Student: A tyrosine on a target helix sits amid the surface this 94-residue minibinder is modelled to cover. The target is a DUF3037 domain-containing protein from Parapedobacter.

Target sequence: MNAKTYNHALLQYRHSQALGEVMNIGLIAYFPTHRQLAFLYPENLNRLRFAYNIIPEKTIRGYFSVFSKRVEEFNANPGLFPKGKIDESFQRFVENEFLPADSSALQFGQYCTSVLYTDDIEHIKAQLYNQYLSVFQH

Starting binder: SKSIKTAKEVIKLMKKVKKFKKIPKIKEILKDVLKIVKEIEEEFEVEYGGLIAILVALDILSEEYNISEEDLKKLRKFFSKNYKKKAKEILKEN

How do they meet?

Tutor: That tyrosine is Tyr63. Ile52 and Val56, on binder helix 4, rest against it and target Val66, while Ile40, Glu43 and Phe44, on binder helix 3, gather around target Thr59. However plausible they seem, all the structures and binding effects here are computed, not measured.

Student: Is the binder improved by V56A with R76M?

Tutor: It appears not; predicted binding worsens greatly. Alanine shortens the side chain lying against target Gly62, Tyr63 and Val66, and methionine cannot keep the salt bridge from binder helix 5 to target Glu73. No reliable bound structure emerges, and either swap could be responsible.

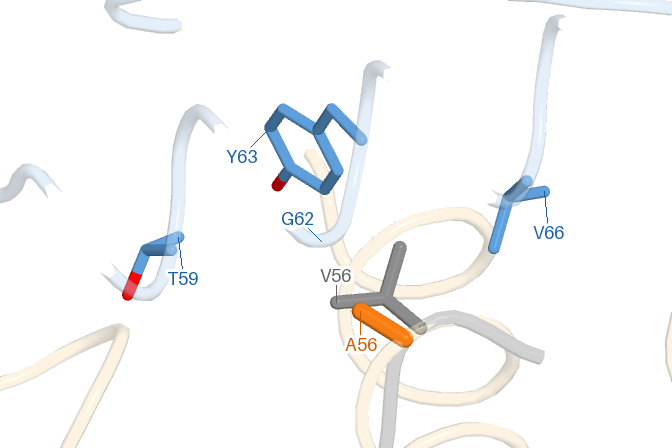
V56A beside target Gly62, Tyr63 and Val66, with the old side chain gray, the new one orange and target residues blue. Here and below, any dashes link polar atoms that lie close in one sampled model; the description keeps to bonds found in a majority of the models.

Student: Do F44I and D59N make it less effective at binding?

Tutor: No, it is predicted to be about equally effective, so neither is kept. Ile44 gives up target Pro56, Thr59 and Leu106 but gains Tyr63 and a backbone hydrogen bond with Ala105. On helix 4, Asn59 loses the aspartate's hydrogen bond to target Ser65 and salt bridge to Lys69. Gains and losses may cancel.

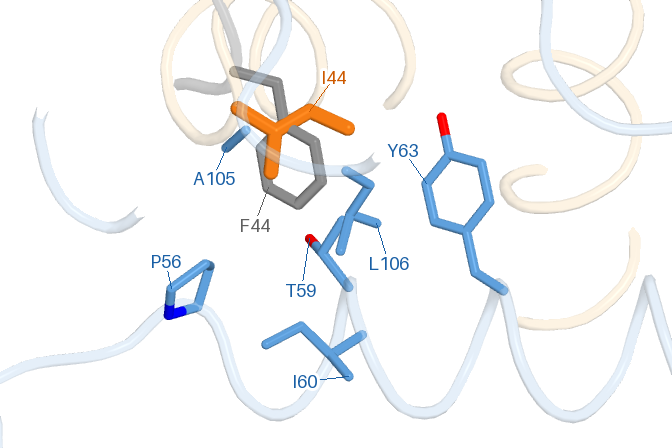
F44I among target Pro56, Thr59, Tyr63, Ala105 and Leu106.

Student: Would F44L be a step backward?

Tutor: No, a predicted step forward, and this candidate becomes the working design. Like isoleucine, leucine leaves target Pro56, reaches Tyr63 and allows the backbone hydrogen bond with Ala105, but it also retains Thr59 and Leu106. Its shape probably suits this largely nonpolar patch better than the ring does.

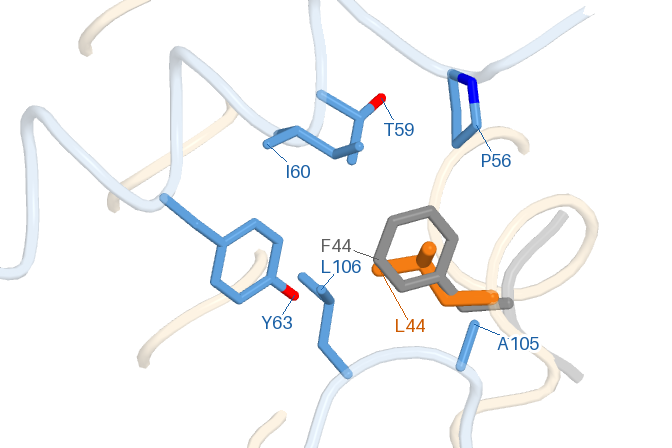
F44L among target Pro56, Thr59, Tyr63, Ala105 and Leu106.

Student: Is the working design improved by A53G?

Tutor: It appears not; computed binding is far worse. Both residues only graze target Tyr63, so the contacts don't explain it. Glycine's flexibility may destabilize binder helix 4.

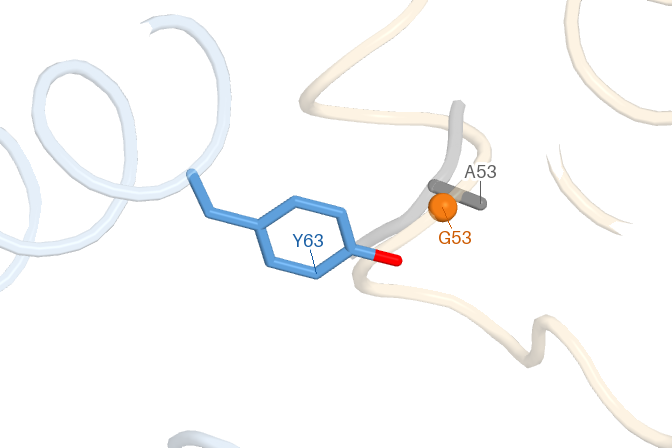
A53G next to target Tyr63.

Student: Do E43D and V56M render the binder less effective?

Tutor: Yes, far less, by prediction, with no dependable placement on the target. Aspartate may be too short to keep Glu43's hydrogen bond to target Thr59, and methionine may crowd the spot over target Gly62 where valine fits. Their effects can't be separated.

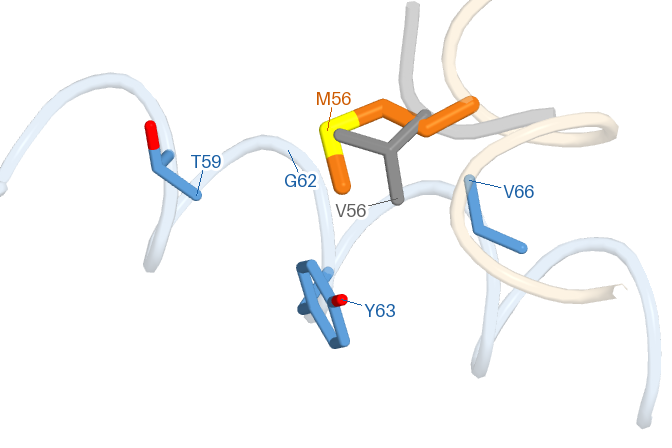
V56M facing target Gly62, Tyr63 and Val66.

Student: Would I40D set it back?

Tutor: Yes, expected binding worsens sharply. In the working design, Ile40 lies against target Thr59 and Tyr63; with aspartate, the complex becomes uncertain. Burying a charge in place of that hydrophobic contact is probably costly.

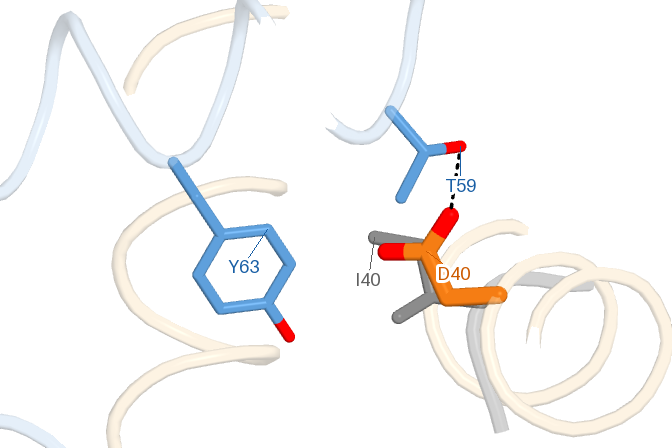
I40D near target Thr59 and Tyr63.

Student: Do E45K and V46T improve it?

Tutor: It appears so in the predictions, and both loop swaps join the working design. Val46 only skims target Ser104, whereas Thr46 settles against it and hydrogen-bonds to Asp102. Lys45 brushes target His15, Ser16, Ser103 and Ser104, where glutamate brushed just Ser104. Threonine adds a hydroxyl at roughly valine's size, a plausible match for this polar target loop, though neither swap is tested alone.

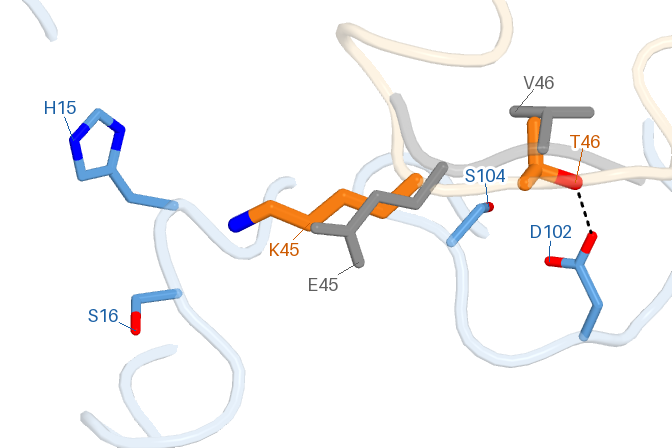
V46T and E45K with target His15, Ser16, Asp102 and Ser104.

Student: Does I52F make the binder less effective?

Tutor: Yes, much less, as modelled. Ile52 nestles among target Tyr63, Val66, Phe67, Arg70 and Phe98. Phenylalanine keeps Arg70 and Phe98 and adds Glu97, but loses the rest, suggesting that the ring cannot seat itself in the same hydrophobic hollow.

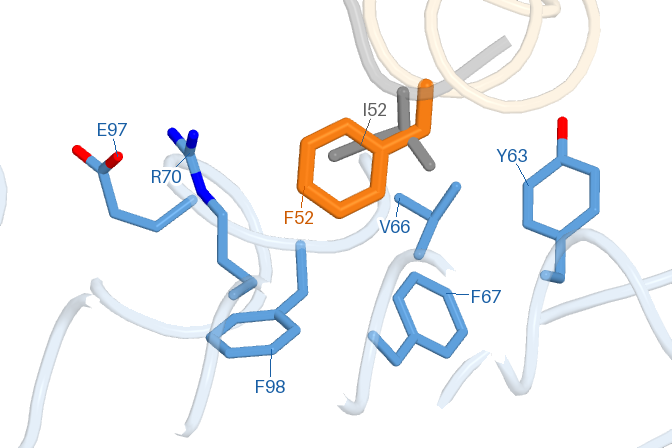
I52F amid target Tyr63, Val66, Phe67, Arg70, Glu97 and Phe98.

Student: Would I52M with K84D be a step backward?

Tutor: No, the prediction is more like standing still, and neither is adopted. Met52 holds only target Arg70 and Phe98, and Asp84, on helix 5, loses lysine's salt bridge to target Glu97. Meanwhile, binder Lys45 gains a hydrogen bond to the backbone of target His15, which may compensate. Since methionine sheds the same contacts as phenylalanine, those losses alone don't explain the ring's result.

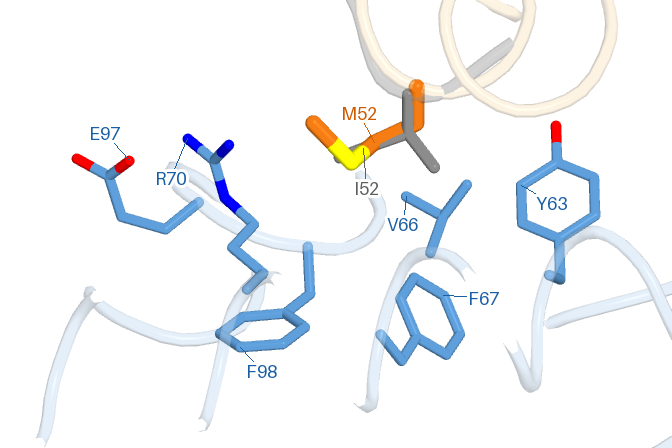
I52M amid target Tyr63, Val66, Phe67, Arg70 and Phe98.

Student: Is the binder improved by E43M and Y48W?

Tutor: It appears not; predicted binding falls steeply. Met43 still meets target Pro56 but lacks the hydrogen bond to Thr59, and binder Leu44 loses Thr59 too. In the binder's loop, Trp48 leans on target Pro100, where tyrosine leaned on Asp102. Either disturbance could account for the fall.

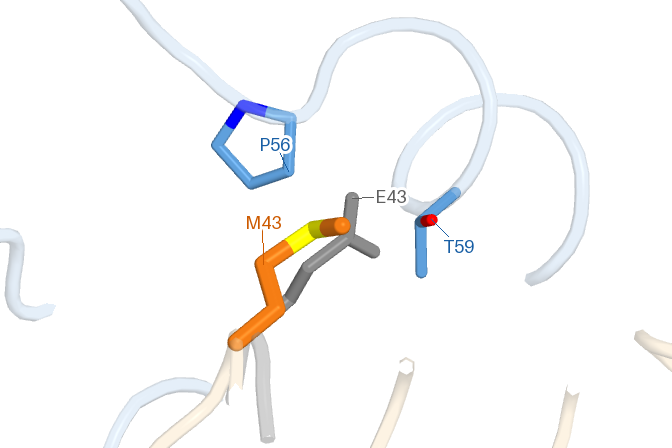
E43M beside target Pro56 and Thr59.

Student: Do I36S and D59A leave it less effective?

Tutor: No, more effective by prediction, so both are carried forward. Position 36, on helix 3, has no lasting target contact before or after. Ala59 merely grazes target Ser65 and Val66, giving up the hydrogen bond to Ser65 and salt bridge to Lys69, and binder Lys84's bridge to target Glu97 also disappears. The contacts don't explain the gain, but those polar links look dispensable.

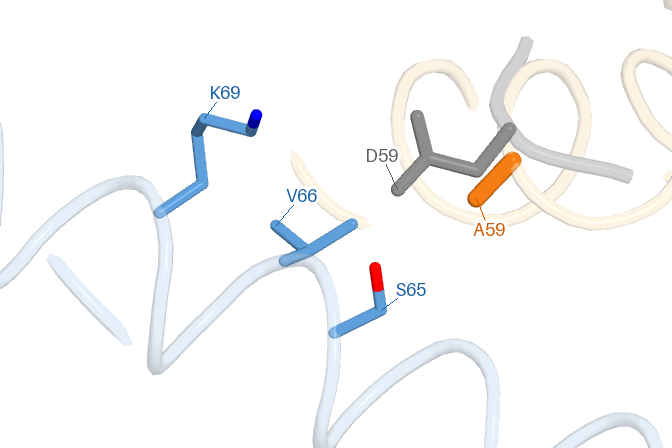
D59A near target Ser65, Val66 and Lys69.

Student: Would S3A with E47K be a step backward?

Tutor: No, computed binding stays about level, and the working design stands. Position 3 on helix 1 and position 47 in the loop make no consistent target contact in either form. Binder Arg76 gains a salt bridge to target Glu73 and escapes the like charge of Lys69, without evident benefit.

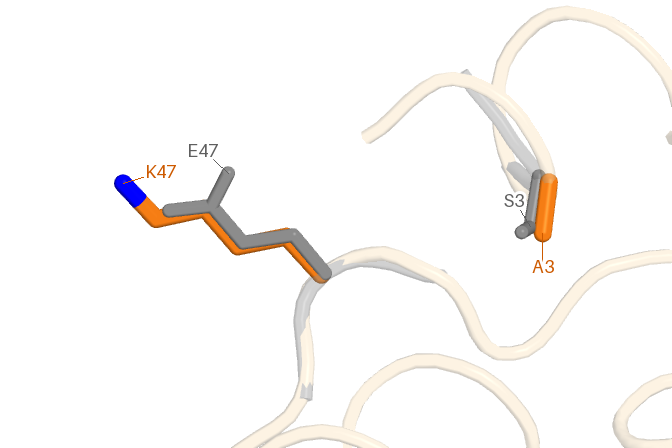
S3A and E47K, with no target residue close enough to draw.

Student: Is it improved by V56I and A59Q?

Tutor: It appears not; modelled binding is far poorer, with no trustworthy bound arrangement. Isoleucine adds bulk where Val56 meets target Gly62, Tyr63 and Val66, and glutamine adds bulk near Ser65. Alanine, methionine and isoleucine at binder position 56 all accompany large losses, suggesting a tight size requirement, although each comes with a second swap.

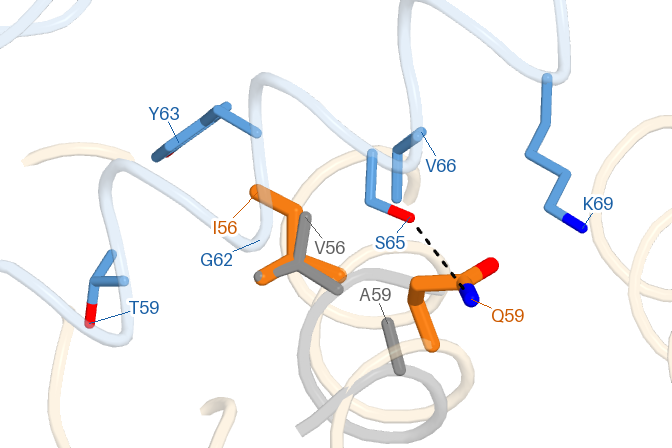
V56I and A59Q along target Gly62, Tyr63, Ser65, Val66 and Lys69.

Student: Does D71N render it less effective?

Tutor: No, it is expected to bind about equally well, and the swap is left out. Neither side chain at this helix 5 position engages the target steadily, so the charge probably matters little.

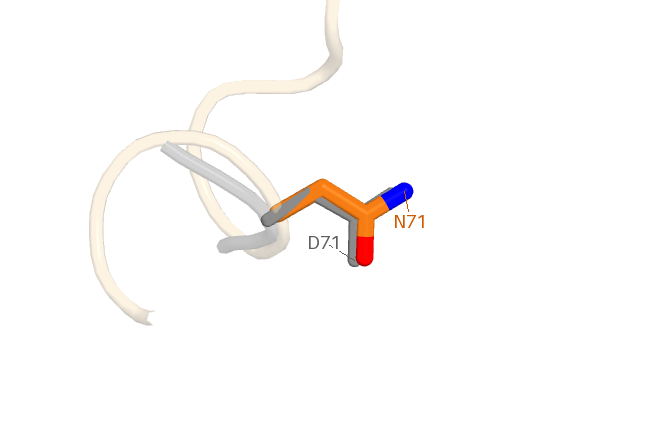
D71N, with no target residue near enough to show.

Student: Would E47K alone be a setback?

Tutor: No, more like standing still in the predictions, so Glu47 stays. Although its loop neighbours Thr46 and Tyr48 reach the target, position 47 finds no regular partner with either charge.

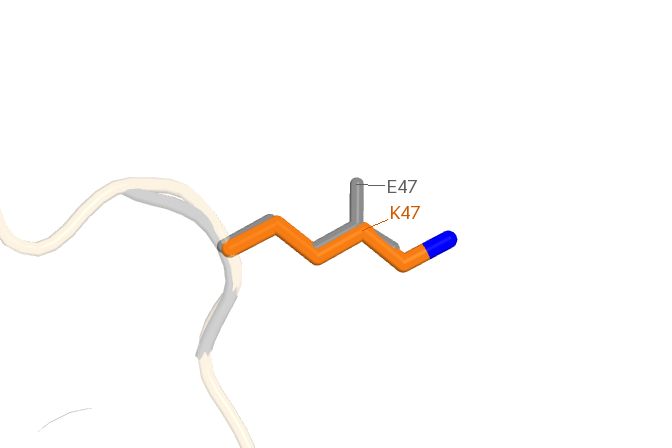
E47K, with no target residue within drawing range.

Student: Does V17E improve the binder?

Tutor: It appears not; predicted binding hardly changes, and valine remains. This binder loop position has no persistent target contact either way, which is probably why a new charge is tolerated.

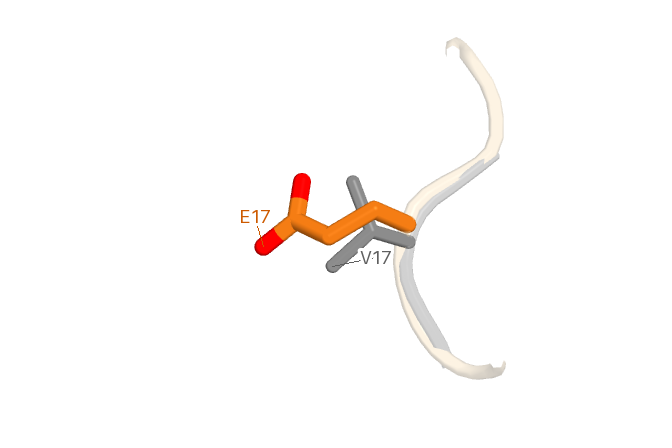
V17E, with no target residue close enough to appear.

Student: Do E43W and R76D make it less effective?

Tutor: Yes, far less in the computation, which yields no convincing complex. Tryptophan puts a bulky ring where Glu43 meets target Pro56 and hydrogen-bonds to Thr59. Aspartate removes Arg76's positive charge from beside target Lys69, which sounds favorable, but its own effect is hidden in the pair.

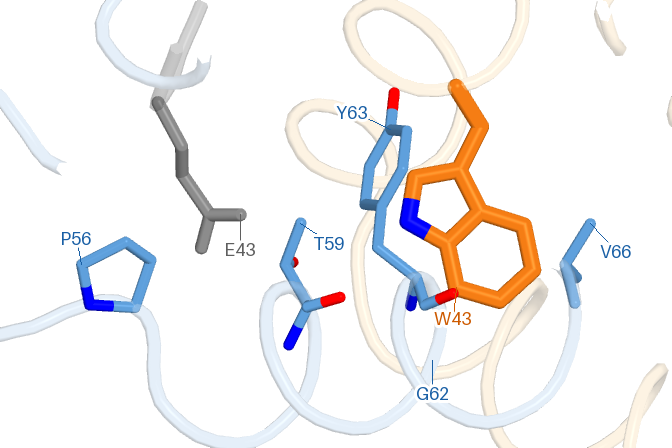
E43W laid onto the working design's pose, near target Pro56, Thr59 and Tyr63.

Student: Would I40S with L44Y be a step backward?

Tutor: Yes, a large predicted one, and the binder's placement becomes unclear. Ile40 and Leu44 both cover target Thr59 and Tyr63. Serine probably leaves a gap there, while tyrosine may be too large to preserve leucine's fit and backbone hydrogen bond at target Ala105. Either could be enough.

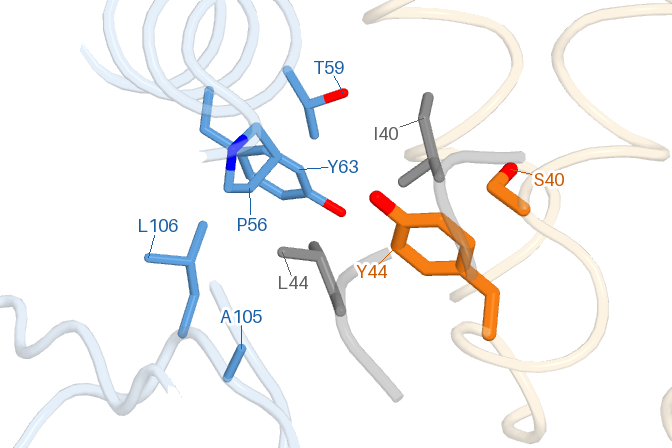
L44Y and I40S laid onto the working design's pose, by target Thr59, Tyr63, Ala105 and Leu106.

Student: Is the binder improved by L44F and K45E?

Tutor: It appears not; expected binding drops a long way, with no reliable structure to inspect. The swaps replace the leucine against target Tyr63 and Ala105 and the lysine lightly touching target His15, Ser103 and Ser104. Both restore residues of the starting binder, which does have a modelled interface, so their cost may depend on the other swaps now present.

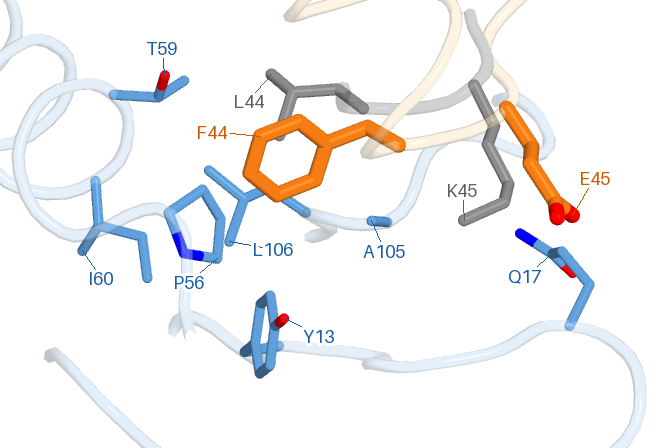
L44F and K45E with target Tyr13, Gln17, Pro56, Thr59, Ala105 and Leu106.

Student: Which candidate is best overall?

Tutor: The one carrying I36S, F44L, E45K, V46T and D59A. It is predicted to bind far better than the start, and its interface is modelled with confidence.

Final binder: SKSIKTAKEVIKLMKKVKKFKKIPKIKEILKDVLKSVKEIEEELKTEYGGLIAILVALAILSEEYNISEEDLKKLRKFFSKNYKKKAKEILKEN

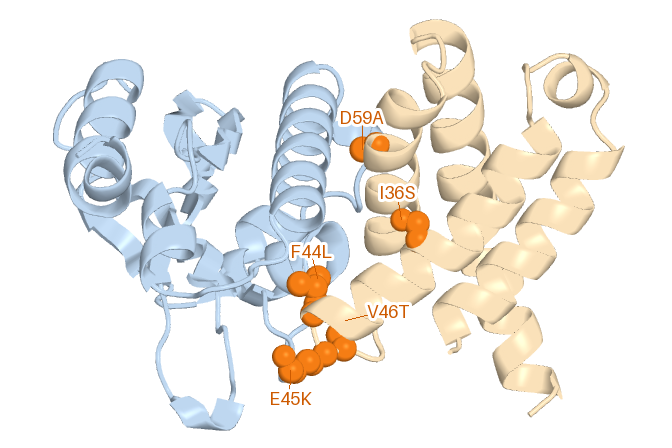
The whole final complex, with the target pale blue, the binder pale orange and side chains that differ from the start as orange spheres.

Student: So what does this target want from a binder?

Tutor: The predictions favor medium-sized aliphatic side chains around target Tyr63. From binder helix 3, Ile40 and Leu44 cover it and Thr59, with Leu44's backbone bonding to target Ala105. From helix 4, Ile52 reaches toward target Phe98, Val56 fits over Gly62, Leu55 rests on Val66 and Ile60 meets Lys58.

At the edges, they favor hydrogen-bonding side chains: binder Glu43 for target Thr59, and Thr46 for target Asp102, with Lys45 and Tyr48 alongside in the binder's loop, though this evidence comes from paired swaps. Binder Glu69 forms a salt bridge with target Lys69 in the final model, but the starting bridges appear expendable, and alanine serves at binder position 59. Binder positions 17, 47 and 71 tolerate the charge changes tried.

The predictions argue most directly against aspartate at binder position 40, phenylalanine at 44 or 52, and glycine at 53. Less directly, they discourage resizing Val56 or replacing Glu43.